# Substitutions in an antibody Fv against a Frankiaceae aminotransferase

The target is an aminotransferase from Frankiaceae, or possibly one domain of it.

Target sequence: MAAFTVDARGRRCPLPIIELARRIGELDLAATLVLWADDPAADLDVPAWCRMRAQELVATRALPTGGTAYLVRRLT

Starting Fv, numbered sequentially along each chain: VH: QVQLVQSGAEVKKPGASVKVSCKAFGYTFTDYTIHWVRQAPGQGLEWVGWIYPGNGKTNYAQKFQGRVTMTRDTSISTAYMELSRLRSDDTAVYYCARLWDISQPLDTNDYWGQGTMVTVSS VL: DIQMTQSPSSVSASVGDRVTIACRASQSIKNNLNWYQQRPGKAPQLLIYAANNLQSGVPSRFSGSGSGTDFTLTINSLQPEDFATYYCQQDYDTSYTFGGGTKLEIK

In silico complex, binder last:
Amino acid sequence: MAAFTVDARGRRCPLPIIELARRIGELDLAATLVLWADDPAADLDVPAWCRMRAQELVATRALPTGGTAYLVRRLT
Amino acid sequence: QVQLVQSGAEVKKPGASVKVSCKAFGYTFTDYTIHWVRQAPGQGLEWVGWIYPGNGKTNYAQKFQGRVTMTRDTSISTAYMELSRLRSDDTAVYYCARLWDISQPLDTNDYWGQGTMVTVSS
Amino acid sequence: DIQMTQSPSSVSASVGDRVTIACRASQSIKNNLNWYQQRPGKAPQLLIYAANNLQSGVPSRFSGSGSGTDFTLTINSLQPEDFATYYCQQDYDTSYTFGGGTKLEIK
Repeated sequence: MAAFTVDARGRRCPLPIIELARRIGELDLAATLVLWADDPAADLDVPAWCRMRAQELVATRALPTGGTAYLVRRLT
Repeated sequence: QVQLVQSGAEVKKPGASVKVSCKAFGYTFTDYTIHWVRQAPGQGLEWVGWIYPGNGKTNYAQKFQGRVTMTRDTSISTAYMELSRLRSDDTAVYYCARLWDISQPLDTNDYWGQGTMVTVSS
Repeated sequence: DIQMTQSPSSVSASVGDRVTIACRASQSIKNNLNWYQQRPGKAPQLLIYAANNLQSGVPSRFSGSGSGTDFTLTINSLQPEDFATYYCQQDYDTSYTFGGGTKLEIK
């Protein structure tokens, strides 16, 4: 139902992506999680990872502290 | 329990200013953005702006630029909204709210203050 | 600021009916669209976030759909407690614009 938040601020890529990959397995299908990341590389890496892994990047939003929140839905 | 408690009703004349307070309880005040939303009698919701108490960053609706100032005092977990050069169409209930979105931790709902009626009459 | 247009402004329906409410953004807001319920005399409450994600505790008869500029809130099998005004709200840019609201009345 309601997703959880993975706070990966302060971590450089690929670490936010590794955590995303690990934590998405905790979701039921169609459930969501939110990743917070502030490494600029995540702006490219999160969408790319979602495409590669056939998951859905539903929405993004700027964090008030800098960086981006990524809402990801598990499809597989 | 998360709670937002607002200051009491205000009656003002056109041209005056009003400052509404919003005291936060039950959570880490500096971690969550506080929004201000107003609702004129019988009308819809209108977003005024937000403040992030952690660093004091603000963003105001274009309509209110130059007339609104949002501040906070982290020592007493309180946010403020000041609206200047009041006119009769500023008459509304003003809410502070912790609006949930994906830039906020997911394990909480939205929370609204009880509202503060500001009446501007000549 | 992004303009949000809701329709209809009010709707009358019976218990058990399916009701749909539309919301249109003046530009693409992707999936950054939330739905709120406001009961008379109460503050609003979040129902749906990111277009189609139900907030915790929201009955499954509520659903959201759409992306880009056109969004729909659907209530299947309307219940008496669903009497309220419903607002869409965008959080795509920094301006958090609300729609004008749709008042749902039971006949």

All structures and binding effects described here come from computation rather than experiment.

## VL N52W

VL N52W leaves computed binding about where it is in the starting design, which remains the parent. The asparagine, in CDR-L2, has no persistent partner on the target, and even the much larger tryptophan only grazes target E56. The position seems too peripheral for the ring to bury useful surface.

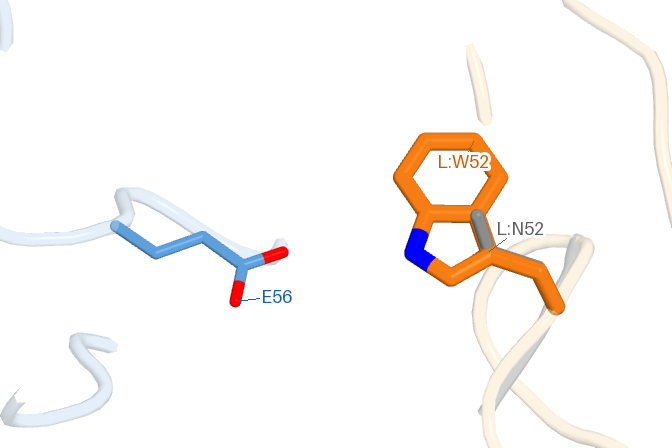
VL N52W near target E56, with the old binder superposed on the new pose; in the close-ups, old side chains are gray, new ones orange and target residues blue. Throughout, dashed lines are the polar contacts of just the one model drawn; a bond that most other predictions lack is treated as absent in the text.

## VH S103F/P105L

The CDR-H3 pair VH S103F/P105L is predicted to bind worse than the parent. VH S103 only brushes target W36, L63 and A69, and VH P105 just reaches target T5. The phenylalanine lies against target W36, R61, L63 and P64, and the leucine against target F4 and T5. Such added hydrophobic contact would ordinarily help, so it does not explain the loss.

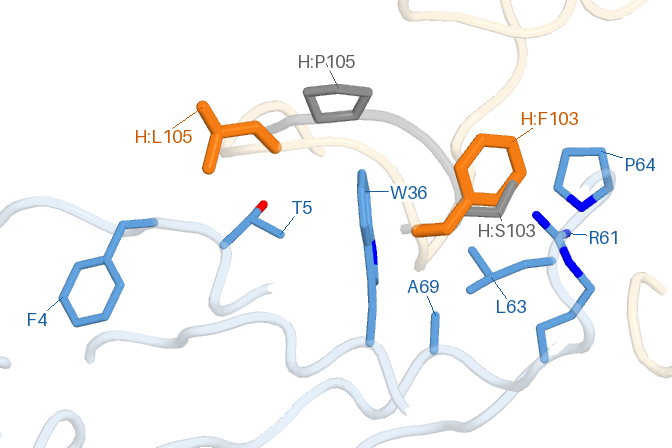
VH S103F/P105L with target F4, T5, W36, R61, L63, P64 and A69.

## VH S103F

With VH S103F alone, computed binding goes down sharply. The serine's light contacts with target W36, L63 and A69 give way to a complex that cannot be modelled reliably. Since the double substitution fares less badly, VH P105L may partly accommodate the ring, perhaps by loosening the loop.

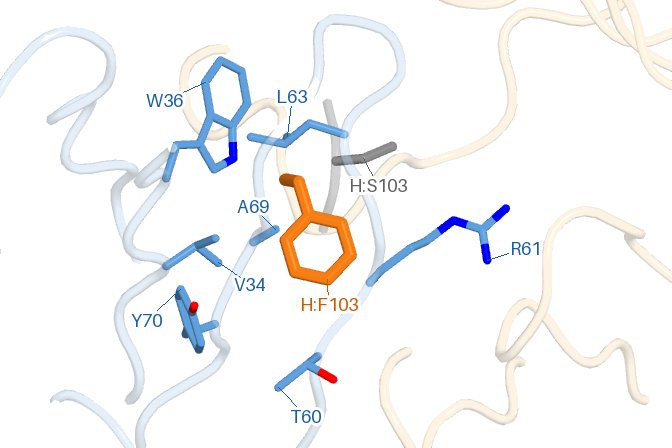
VH S103F, superposed on the parent's pose, with target V34, W36, T60, R61, L63, A69 and Y70.

## VH S103L

VH S103L is predicted to be severely damaging. Leucine is smaller than phenylalanine and not aromatic, yet it too leaves the Fv without a well-defined placement. Although the serine sits beside hydrophobic target residues, I suspect the loop has little room for bulk here.

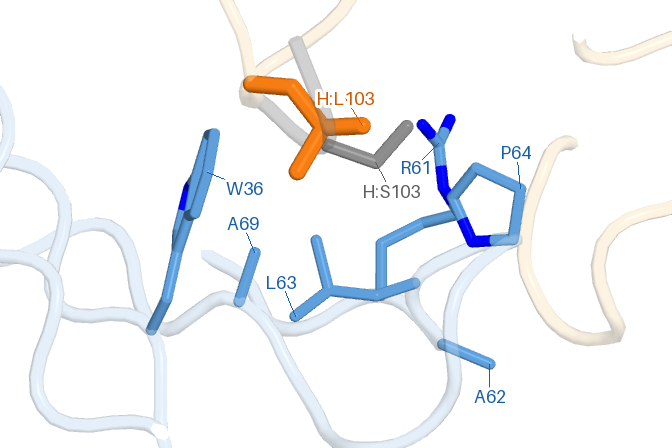
VH S103L with target W36, R61, A62, L63, P64 and A69.

## VH D101I and VL N31D/Y49F

Combining VH D101I with VL N31D/Y49F underperforms badly in silico. In the parent, VH D101 forms a salt bridge with target R61, VL N31 hydrogen-bonds to the backbone of target V58, and the framework residue VL Y49 makes no lasting contact. The variant gives no trustworthy structure. Isoleucine cannot pair with arginine's charge, which is a plausible cause, but the three effects cannot be separated.

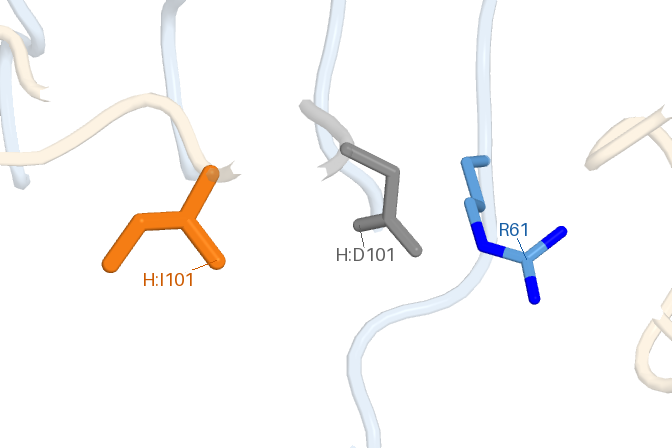
VH D101I beside target R61, with the variant superposed on the parent's pose.

## VL K30L/N31H

VL K30L/N31H, in CDR-L1, is predicted to bind better and becomes the parent. Where the lysine has no stable contact, leucine rests on target V58 and A59. The histidine retains a hydrogen bond to the backbone of target V58, packs against that residue and adds a bond between the two main chains.

VL N32 also settles against target A59, while hydrogen bonds from VL N53 to target R73 and from VL Y96 to target R61 disappear. A closer fit along this nonpolar stretch of strand apparently outweighs those losses, though neither substitution can be credited alone.

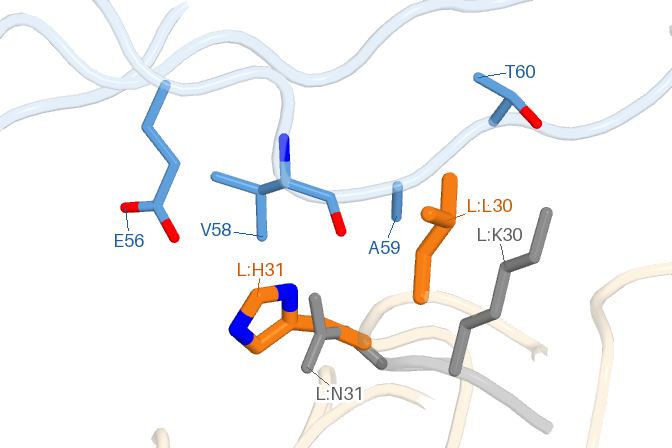
VL K30L/N31H with target E56, V58, A59 and T60.

## VH Q104E/T108E

VH Q104E/T108E is predicted to be tolerated without clear benefit, so the parent stays. Residue 104 of VH goes from no regular contact to skimming target W36, while VH 108 eases away from its packing against target M1. Neither glutamate finds a salt-bridge partner, which fits the neutral result.

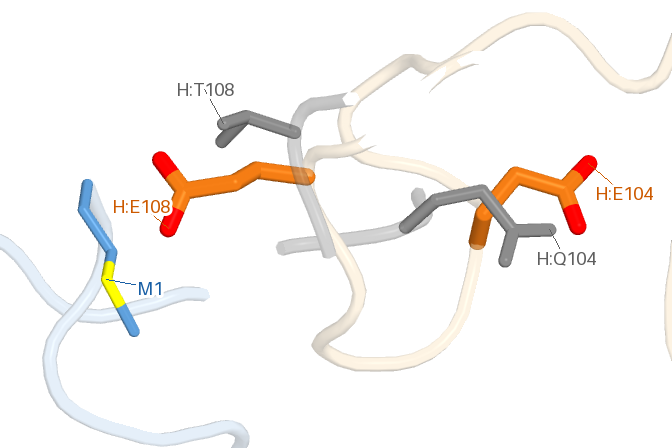
VH Q104E/T108E with target M1.

## VH Y52M

Computed binding falls steeply with VH Y52M. This CDR-H2 tyrosine lies against the target loop at P64 and T65, and with methionine no convincing binding mode emerges. Aromatic rings stack well on proline, and a flexible thioether chain probably cannot replace that flat face.

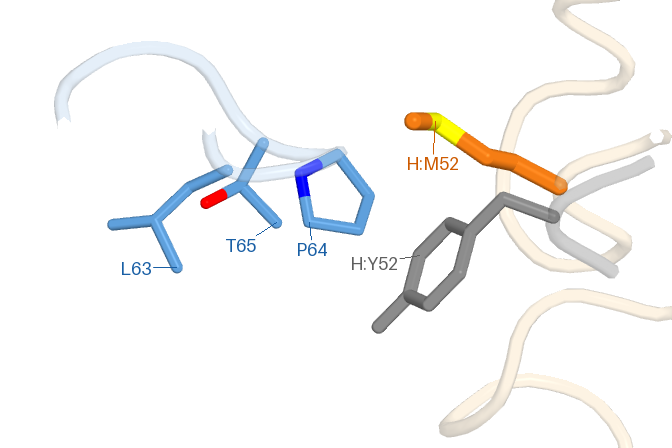
VH Y52M with target L63, P64 and T65.

## VH I102T/L106H

VH I102T/L106H performs much like the parent in silico and is not kept. The smaller threonine holds on to target A59, T60 and R61 but gives up the isoleucine's contacts with target A69, Y70 and L71. The histidine, replacing an unengaged leucine, meets target A2 and hydrogen-bonds to target T5.

Elsewhere, VH S103 gains a backbone hydrogen bond with target W36 and VH P105 reaches target A2, while VL Y96 loses its packing against target R61. Gains and losses may simply cancel.

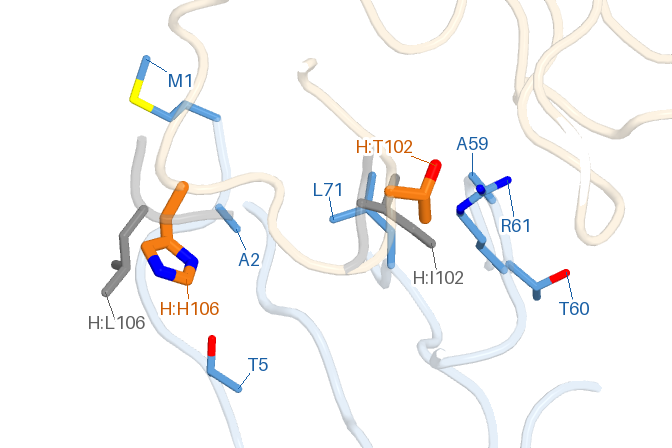
VH I102T/L106H with target M1, A2, T5, A59, T60, R61 and L71.

## VH I102L

VH I102L is predicted to stabilize the complex and is carried forward. Leucine covers target A59, T60, R61, A69 and L71 as isoleucine does, lets go of target Y70 and adds a backbone hydrogen bond with target W36. Further along CDR-H3, VH L106 now contacts target A2, and VH T108 leaves target M1. Moving the branch away from the beta carbon may let the backbone settle while keeping the patch covered.

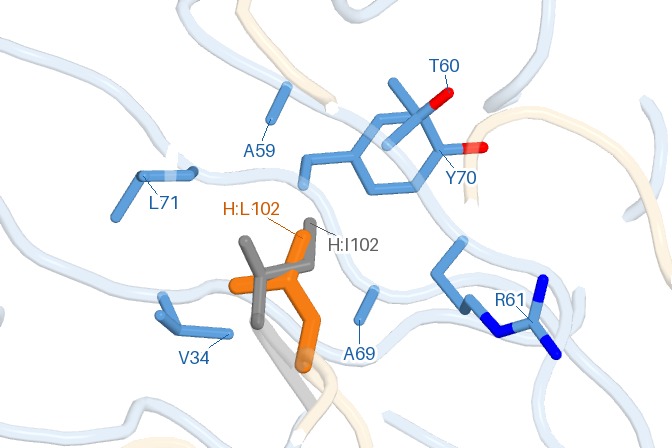
VH I102L with target V34, A59, T60, R61, A69, Y70 and L71.

## VH Y52Q and VL Y92Q

VH Y52Q together with VL Y92Q is predicted to bind far worse. The VH tyrosine covers target P64 and T65, whereas the VL tyrosine, in CDR-L3, only skims target T60 and R61. The variant's placement is too uncertain to read contacts from. Given the methionine result, losing the VH ring is the likelier cause, though the VL substitution may contribute.

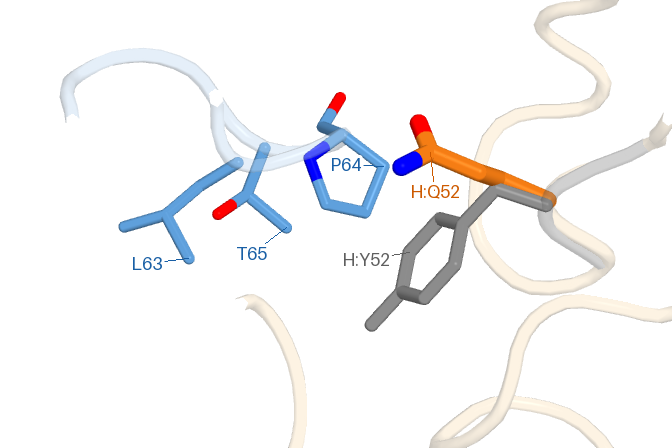
VH Y52Q with target L63, P64 and T65, the variant superposed on the parent's pose.

## VH L102G/S103G and VL D93Y

VH L102G/S103G with VL D93Y is predicted to destabilize the complex greatly. The leucine's broad packing shrinks to glancing contacts with target V34, R61 and L71, and the backbone bond to target W36 shifts to VH G103. Packing is also lost between VH D101 and target R61, VH L106 and target A2, and VL L30 and target V58.

VL Y93 keeps the aspartate's backbone bond to target R61, leans on target T60 and pairs its main chain with target T60 and A62. Further hydrogen bonds link VL H31, Y49 and Y96 to target E56, M1 and R61, respectively. My reading is that these bonds cannot repay the lost hydrophobic burial and the flexibility of two adjacent glycines.

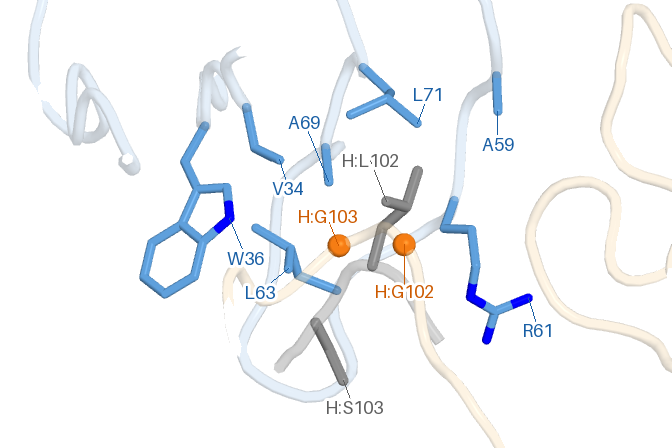
VH L102G/S103G with target V34, W36, A59, R61, L63, A69 and L71.

## VH W50D and VL N32L

Pairing VH W50D with VL N32L sends computed binding down a long way. The CDR-H2 tryptophan rests on target P64, and the aspartate has no consistent contact. VL L32 still meets target A59 but lacks the asparagine's hydrogen bond to the backbone of target T60. The neighbours loosen too: VL L30 comes off target V58, VL H31 loses its main-chain pairing there, and VL D91 stops packing against target R61. Either substitution could be responsible.

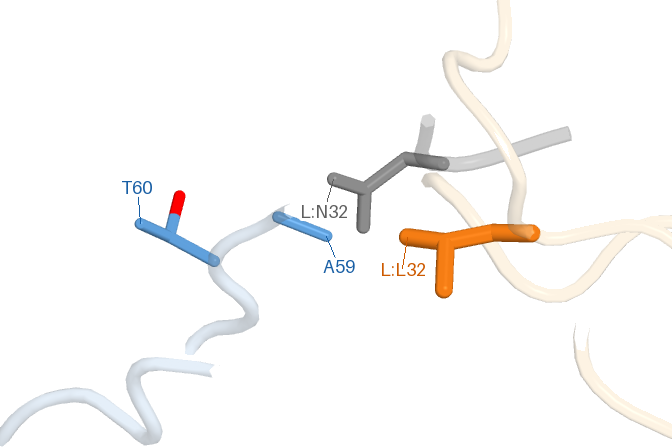
VL N32L with target A59 and T60.

## VH T33F/S103K

VH T33F/S103K underperforms the parent by a wide margin in silico. VH T33, in CDR-H1, just reaches target P64, and VH S103 sits lightly against target W36, L63 and P64. With both enlarged, no dependable complex is found. Crowding would agree with the other bulky replacements of VH S103, although the lysine is not tested alone.

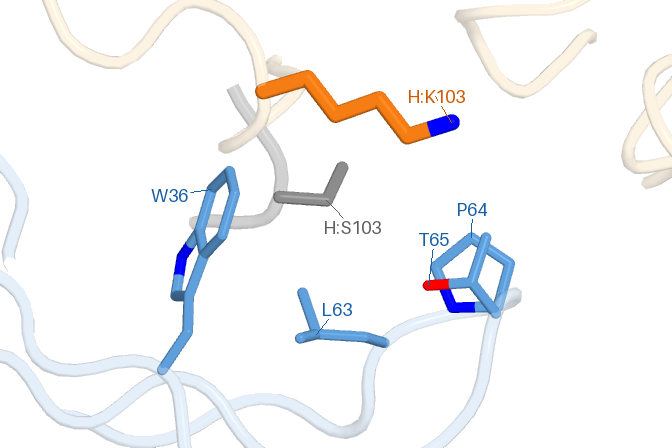
VH S103K with target W36, L63, P64 and T65, the variant superposed on the parent's pose.

## VH T108I and VL H31K/Y96Q

With VH T108I and VL H31K/Y96Q, computed binding goes up, and this variant becomes the parent. The isoleucine makes a hydrophobic contact with target M1 that the threonine no longer offers. VL K31 preserves the main-chain pairing and packing with target V58, and trades the histidine's other bond there for a salt bridge to target E56.

There are apparent costs. The lysine comes near the like charge of target R73, and VL Q96 only grazes target R61, which the tyrosine packs against. VL L30 also loses target V58, and VL S95 loses a backbone bond to target R61. The salt bridge and methionine contact plausibly drive the gain, but their shares are unknown.

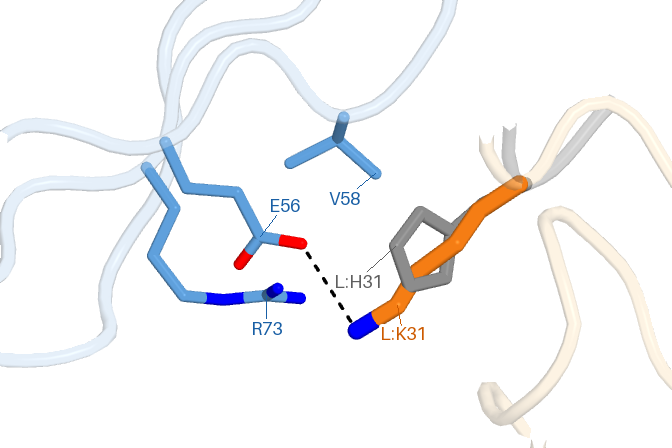
VL H31K with target E56, V58 and R73.

## VH T33A/W50F/D101Y

VH T33A/W50F/D101Y is predicted to be highly damaging. In this parent, VH T33 and W50 make only marginal contact with target P64 and R61, respectively, while VH D101 lies against that arginine in a salt bridge. The variant cannot be placed with confidence. Losing the charge pair is again my suspect, again confounded by other substitutions.

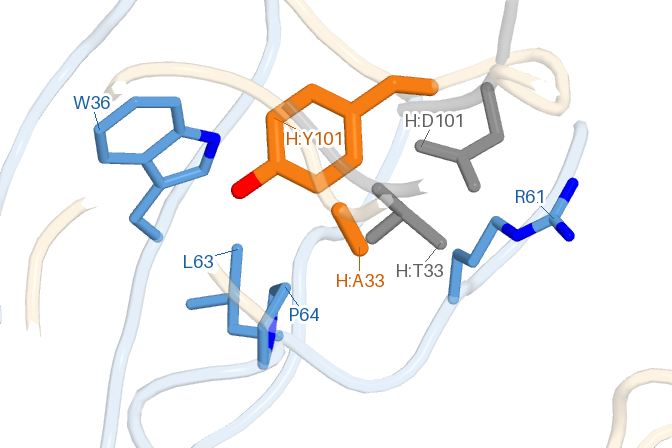
VH T33A/D101Y with target W36, R61, L63 and P64.

## VL S95D

VL S95D makes little difference to computed binding and is not adopted. The CDR-L3 serine has only a faint contact with target R61, and the aspartate has no sustained contact at all. An acid in an arginine's neighbourhood does not guarantee a salt bridge.

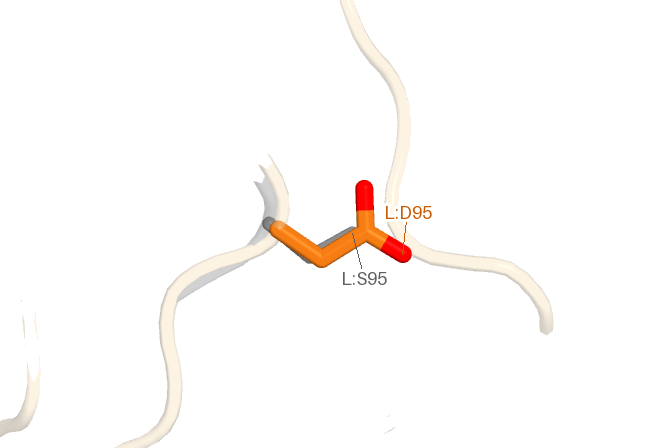
VL S95D, with no target residue close enough to be drawn.

## The resulting Fv

The best design carries VH I102L/T108I and VL K30L/N31K/Y96Q, with VL 31 reaching lysine by way of histidine. It is predicted to bind far better than the starting Fv, and its interface is modelled with confidence.

Final sequence: VH: QVQLVQSGAEVKKPGASVKVSCKAFGYTFTDYTIHWVRQAPGQGLEWVGWIYPGNGKTNYAQKFQGRVTMTRDTSISTAYMELSRLRSDDTAVYYCARLWDLSQPLDINDYWGQGTMVTVSS VL: DIQMTQSPSSVSASVGDRVTIACRASQSILKNLNWYQQRPGKAPQLLIYAANNLQSGVPSRFSGSGSGTDFTLTINSLQPEDFATYYCQQDYDTSQTFGGGTKLEIK

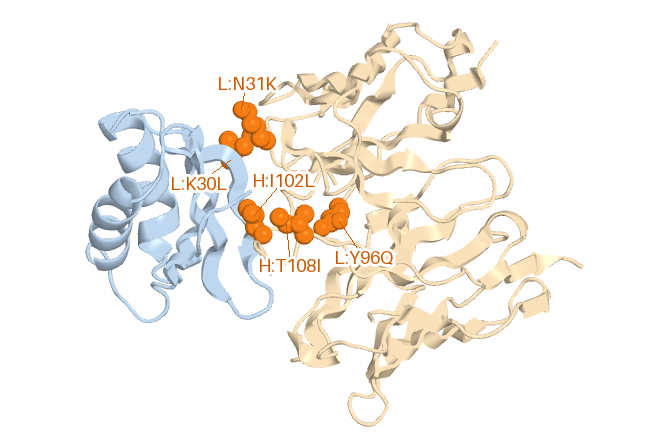
The whole final complex, with the target pale blue, the binder pale orange and side chains that differ from the start as orange spheres.

## What this target wants from a binder

The predictions favor a binder that follows the target strand from E56 to R61. On VL, that means a hydrophobic L30 against target L57 and A59, a K31 that pairs with the backbone of target V58 and reaches target E56, and a polar N32 bonded to the backbone of target T60. Target R61 is held by the acidic VH D101 and by backbone hydrogen bonds from VL D91 and D93.

On VH, the models favor leucine at 102, over the patch formed by target A59 to R61 and L71, and an aromatic Y52 on target P64 and T65, with VH N55 bonding to that loop's backbone. Nonpolar contacts complete the rim: VH P105 on target V34 and W36, VH L106 on target A2, and VH I108 and VL Y49 on target M1.

The predictions argue most directly against bulk at VH 103 and against removing the ring at VH 52. On the weaker evidence of combined substitutions, they also disfavor losing the acid at VH 101, placing glycines at VH 102 and 103, and replacing VH W50 and VL N32 together. Extra contacts alone are a poor guide, since variants can gain them while computed binding stays level or falls.